# Designing a minibinder against a DksA/TraR zinc finger protein

The target is a zinc finger DksA/TraR C4-type domain-containing protein from Campylobacterales.

Target sequence: MYKKEQLSIQTQLTQELAFVNAYIDKVESYSAITAPESSLGTILSEQTPSDLELKRSYVKKRKLLLFLGKLPDVKSFLCTSCKEIIDLERLLLMPKASYCTTCASN

Starting binder: SILNRILIFFLLAILLDDEDEEDEDEEGDDEYDSHYLSNLRRLRDLLREEIRESGGSRRRMYRRRLDQVQRKIDIVERRRRRRRQ

Structure prediction before any mutation:
Amino acid sequence: MYKKEQLSIQTQLTQELAFVNAYIDKVESYSAITAPESSLGTILSEQTPSDLELKRSYVKKRKLLLFLGKLPDVKSFLCTSCKEIIDLERLLLMPKASYCTTCASN
Amino acid sequence: SILNRILIFFLLAILLDDEDEEDEDEEGDDEYDSHYLSNLRRLRDLLREEIRESGGSRRRMYRRRLDQVQRKIDIVERRRRRRRQ
């Protein structure tokens, strides 16, 4: 029976999502304060580090939301045929996939 | 256990799903690095446990990931130590 461990994992992932949301809010707040008004000067240094970190953080948030949505049904992570965990890229494109990429192509 | 395998899958996906990349350049926020390091250490402990319970190719895959996790831990610890100087 995994109800205690399932709850512990859900709590951990919820805390991680909260950390990611707070980080996104912090980084976006700094960008809003520093950039818009003074379009003078630094208009074109390439992408700032915060742009890349925001992109990575939104990807992490999407992964967290996927996992939290599927966690109540642990079997939804598993390929129906081989019982291995379905690859993440497939789950991100097809959240309701029942077969891993290998088994789906057979 | 299956829940531990799912947690390992998740932590690998968010902690080591590079783009590899990373930077030991040191910019960055020490609070973020402290949080990241805590997650890496938890992933390390989970991998050690699953290696004991696994055999064959799964155990070899987890050993490779464990080595990868330890290298990341070392990099982040070094970066934090540098900031404190």

All structures here are computed, and every effect comes from comparing predicted interfaces rather than from measurement.

## The faces of helices 1 and 2

Q: What does L11→I do in the binder's helix 1?

A: It is predicted to impair binding severely. L11 only grazes target Q12, and isoleucine makes no lasting contact. So small a loss hardly explains the result, though isoleucine's branch near the backbone may suit the helix less well.

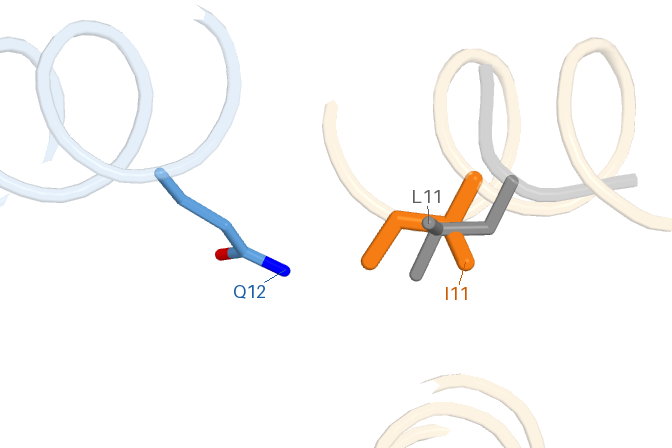
L11→I near target Q12, with the old side chain gray, the new one orange and the target blue. Here and below, any dashes link polar atoms that lie close in one sampled model; the text counts only contacts that most of the models share.

Q: How do H35→R and N39→D fare in helix 2?

A: This design is expected to be a weaker binder. Both original residues hydrogen-bond to target E16, and H35 also rests against target F19. Those contacts fade, and aspartate brings a negative charge near the acidic E16.

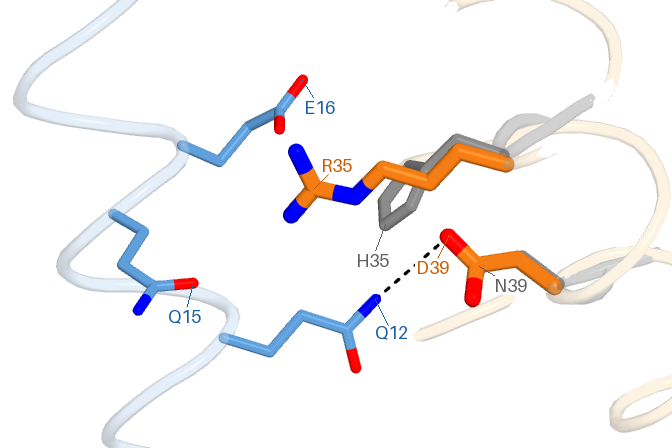
H35→R and N39→D by target Q12, Q15 and E16, with the old binder overlaid on the new pose.

Q: What about H35→N alone?

A: The mutation is predicted to impair binding. Asparagine barely reaches target E16 and loses F19. Histidine probably fits because its ring offers both a hydrogen bond and a flat packing surface.

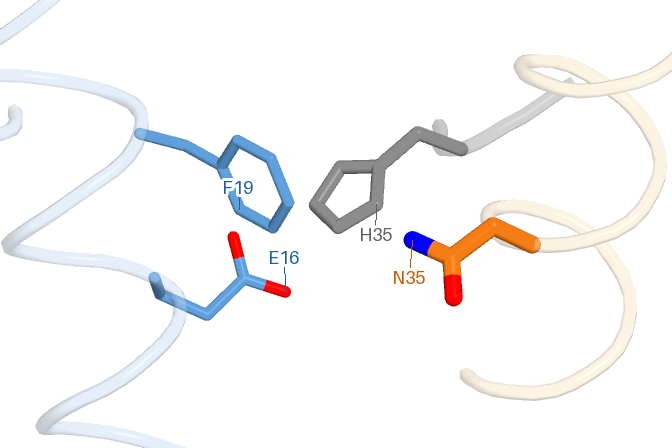
H35→N beside target E16 and F19.

## The nonpolar patch and its polar rim

Q: What happens with I2→W and F9→M in helix 1, plus E27→K in the loop?

A: A weaker binder is expected. W2 keeps target V74 and L78 but loses Y2. M9 stays on target I85 and L88 while trading F67 for F77, and K27 merely brushes target E53. Losing an aromatic ring from this greasy patch may matter, but no mutation is isolated.

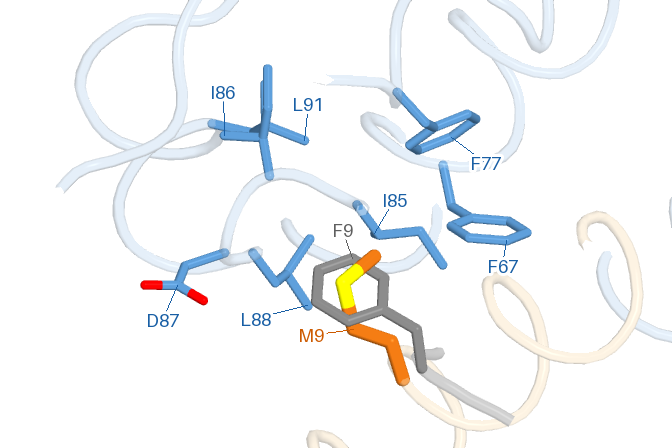
F9→M among target F67, F77, I85 and L88.

Q: And D29→E in the loop, N39→G in helix 2 and R58→K in helix 3?

A: Predicted binding is about the same. Salt bridges to target K26 and E84 disappear, as does N39's hydrogen bond to target E16. These polar links may be dispensable, or new packing, such as binder E31 on target F19, may compensate.

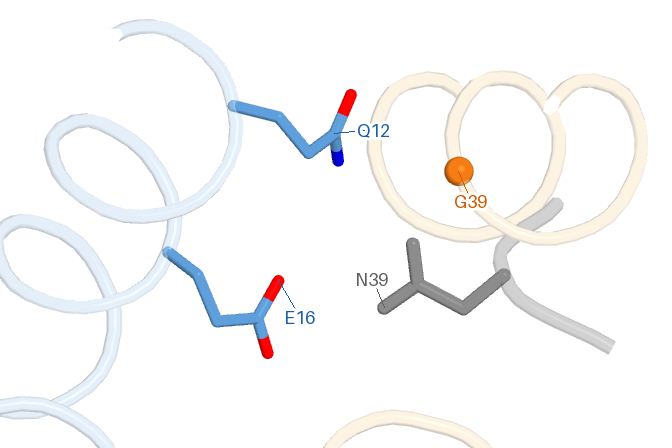
N39→G near target Q12 and E16.

Q: What does L3→A do near the start of helix 1?

A: It is predicted to leave binding essentially unchanged. Leucine touches target Y2, E5, Q6, I9 and V74, while alanine keeps only E5. Binder F10 picks up target I9, L71 and F77, perhaps offsetting the loss.

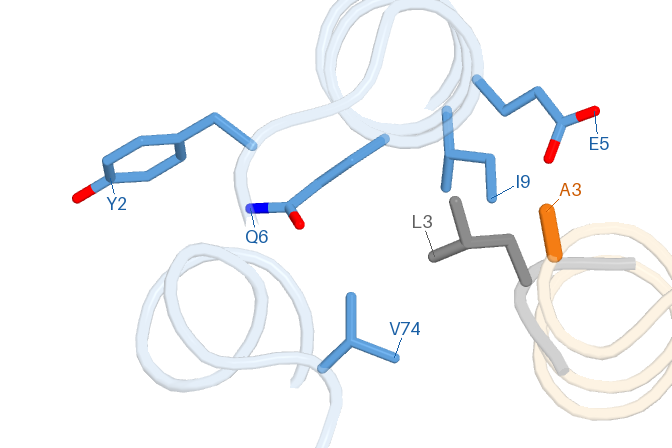
L3→A beside target Y2, E5, Q6, I9 and V74.

Q: How do N4→R and I14→L in helix 1 combine with D45→R in helix 2?

A: They are predicted to improve binding, and all three carry forward. L14 keeps the hydrocarbon stems of target K60 and K63 and exchanges E16 for L64, a more natural partner for a nonpolar side chain. Positions 4 and 45 make no stable contact before or after, but the credit cannot be divided.

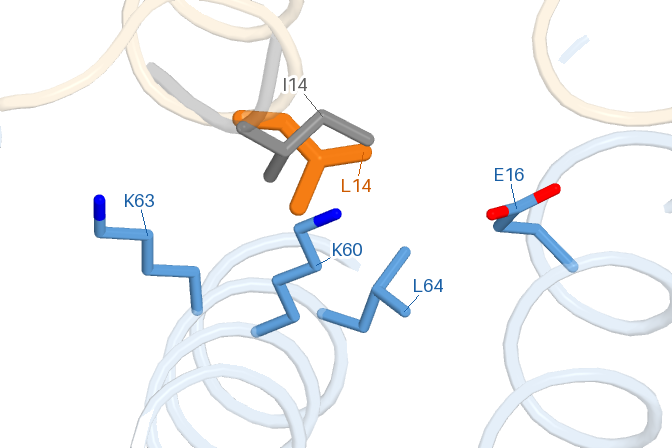
I14→L among target E16, K60, K63 and L64.

## Along helix 1

Q: What follows from L3→R, I6→A and L14→M, all in helix 1?

A: The design is expected to be a much weaker binder than the best design so far. A6 loses isoleucine's packing on target F67 and F77 and hardly reaches I85. R3 gives up target Q6 and V74, M14 leaves target K63, and the pose shifts. Alanine is plausibly too small for this patch.

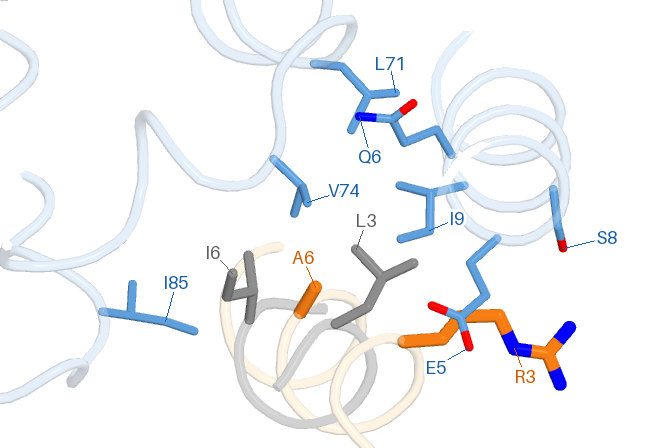
L3→R and I6→A near target E5, I9, V74 and I85.

Q: What if L3→R is paired with the loop mutation D17→I?

A: The pair is predicted to impair binding. R3 holds only target E5, and I17 swaps a salt bridge with target K63 for packing on L88. The binder shifts, pulling its I6 off target F67, F77 and I85. Either mutation could be responsible.

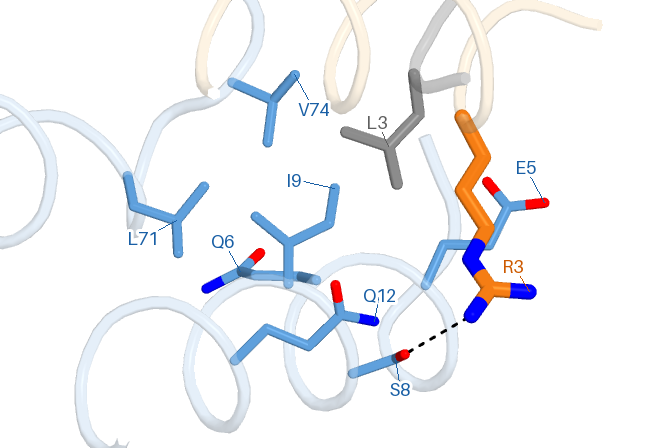
L3→R near target E5, Q6, I9 and V74.

Q: What do F10→N and L14→Q do in helix 1?

A: No real change in binding is predicted. N10 retains target L13 and F67 but loses K63, L64 and L88, while Q14 retains target K60 and L64. Binder R5 regains a salt bridge to target E84, which may help. Position 10 apparently does not require a ring.

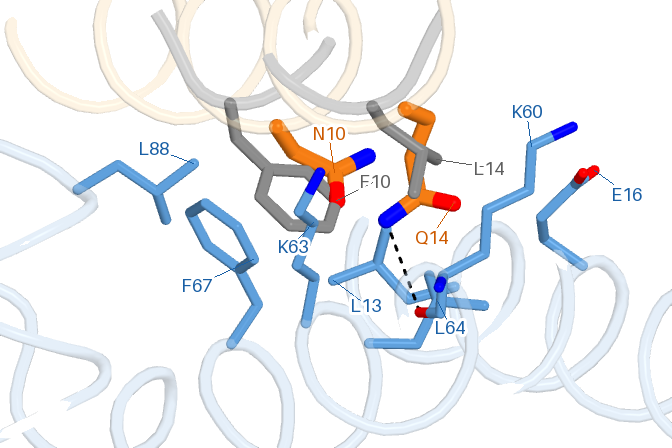
F10→N and L14→Q by target L13, K60, L64 and F67.

Q: How about I8→V, also in helix 1?

A: This one is expected to be a stronger binder and becomes the best design so far. Neither side chain has a steady contact with the target, so the interface does not explain the gain.

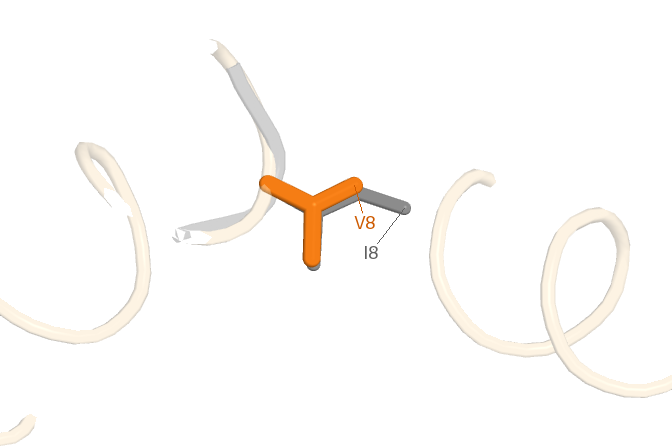
I8→V, with no target residue close enough to draw.

Q: Where do I2→N, R5→Y and F10→W take helix 1?

A: Together they are predicted to impair binding sharply. N2 lets go of target L78, and Y5 only skims target I85. W10 leaves target L13, K63 and L64 and reaches L66, F77 and L91 as the pose moves. Tryptophan may be too bulky for the original seat.

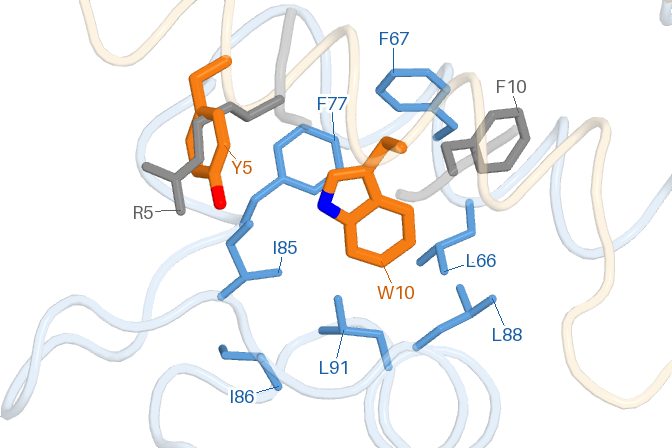
F10→W and R5→Y near target L66, F67, F77, I85 and L91.

Q: What comes of L3→Q and A13→I in helix 1, with H35→R in helix 2?

A: A far weaker binder is expected, and its placement is too uncertain to read new contacts. Previously, L3 sat by target I9 and V74, A13 hydrogen-bonded through its backbone to target K63, and H35 held target E16. Crowding at position 13 is one possible cause.

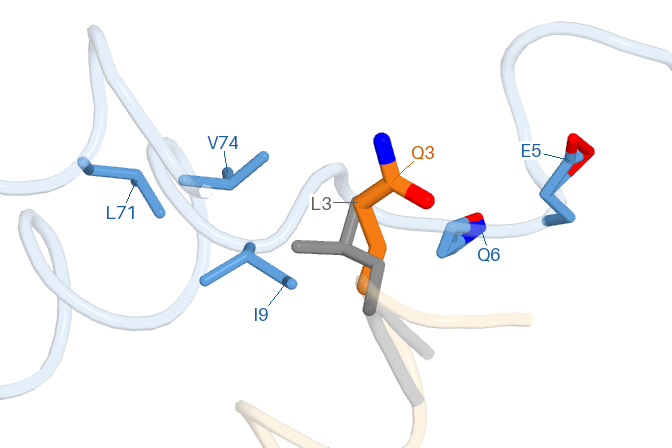
L3→Q near target E5, Q6, I9 and V74.

Q: What is the effect of F10→I in helix 1 and D18→P in the loop?

A: This round is predicted to improve binding, so both mutations stay. I10 keeps target L13 and F67, drops K63, L64 and L88, and adds F77. Binder F9 gains target F67, F77 and L91, suggesting that a smaller neighbor lets its ring settle in. Position 18 has no stable contact either way, though proline could stiffen the loop.

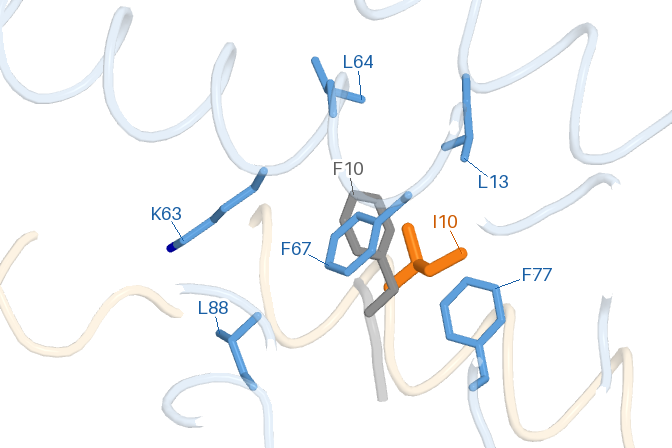
F10→I among target L13, L64, F67 and F77.

Q: How does helix 1 respond to I6→K and L14→M?

A: The two are predicted to impair binding greatly. K6 keeps target I85 but loses F77, and M14 slides from target K63 and L64 toward L88. The pose shifts, and binder I2 and L3 shed contacts. A charge in the nonpolar patch is a likely liability.

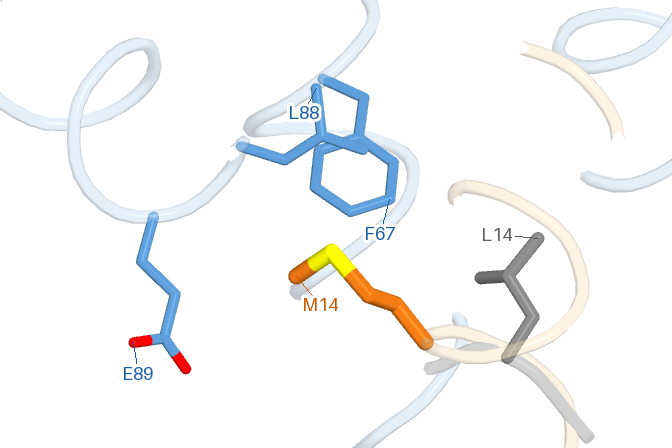
L14→M by target F67, L88 and E89, with the old binder overlaid on the new pose.

## The starts of helices 2 and 1

Q: What does Y32→F do in helix 2?

A: Removing the hydroxyl is expected to give a weaker binder. Tyrosine lies against target F19 and Y23, whereas phenylalanine only brushes F19 and E53. The hydroxyl may help position the ring, although no hydrogen bond to the target is seen.

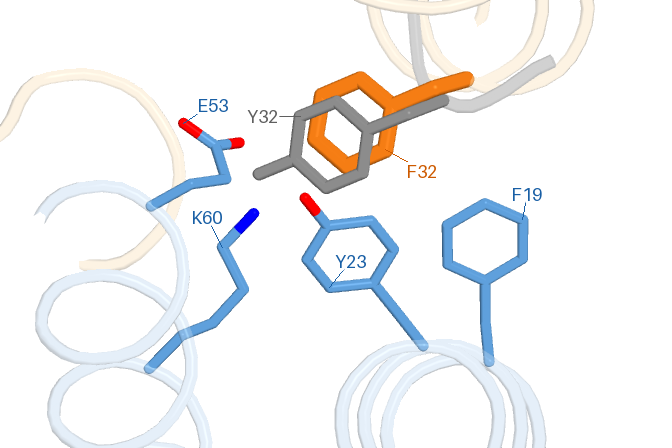
Y32→F near target F19, Y23 and E53.

Q: And L3→Y, I6→V and A13→V in helix 1?

A: The combination is predicted to impair binding. Y3 trades target Y2 for K3, and V6 trades target I85 for V74. V13 still touches target K63, F67 and L88 but loses the backbone hydrogen bond to K63. New contacts form, yet they evidently do not make up for the old fit.

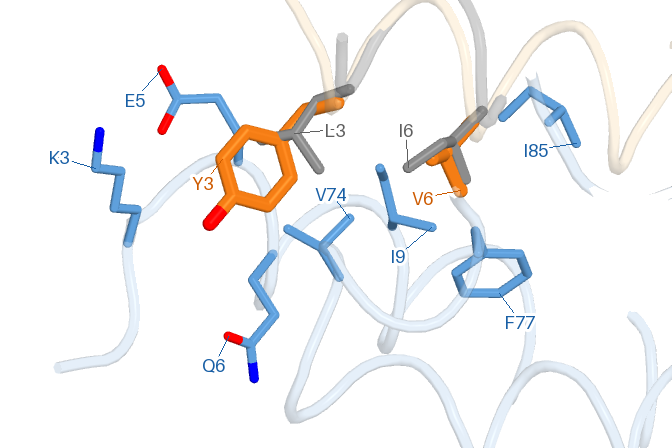
L3→Y and I6→V near target K3, I9, V74, F77 and I85.

## The whole interface

The best design overall comes from round 14 and carries N4→R, I8→V, F10→I, I14→L, D18→P and D45→R. It is expected to be a much stronger binder than the start, and its interface is modelled with confidence.

Final binder: SILRRILVFILLALLLDPEDEEDEDEEGDDEYDSHYLSNLRRLRRLLREEIRESGGSRRRMYRRRLDQVQRKIDIVERRRRRRRQ

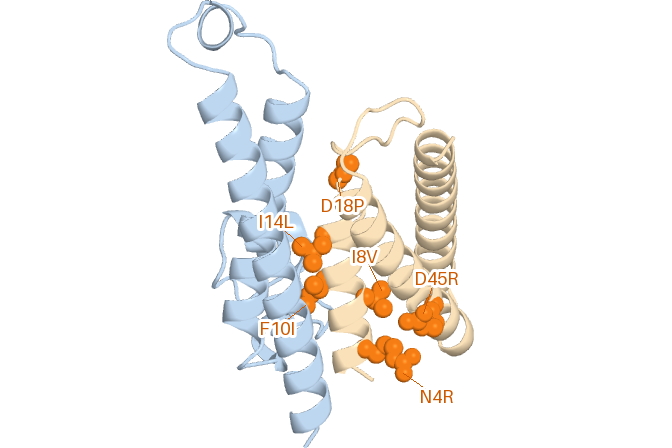
The final complex, with the target pale blue, the binder pale orange and the mutated side chains as orange spheres.

The predictions favor a nonpolar helix 1 face against target L13, L64, F67, F77, I85 and L88. On the binder, that means isoleucine at 6, phenylalanine at 9, a compact residue such as isoleucine at 10, alanine at 13 and leucine at 14. Most of these preferences come from combined mutations, so they remain inferences.

Single mutations give firmer support for keeping binder L11, V8, Y32 against target F19 and Y23, and H35 against target E16 and F19. Binder D17's salt bridge to target K63 may also be worth keeping. Position 3 tolerates alanine, and the polar contacts at 29, 39 and 58 look negotiable.

The predictions argue against shrinking or charging binder position 6, enlarging 13, and placing arginine at 3, tryptophan at 10 or methionine at 14.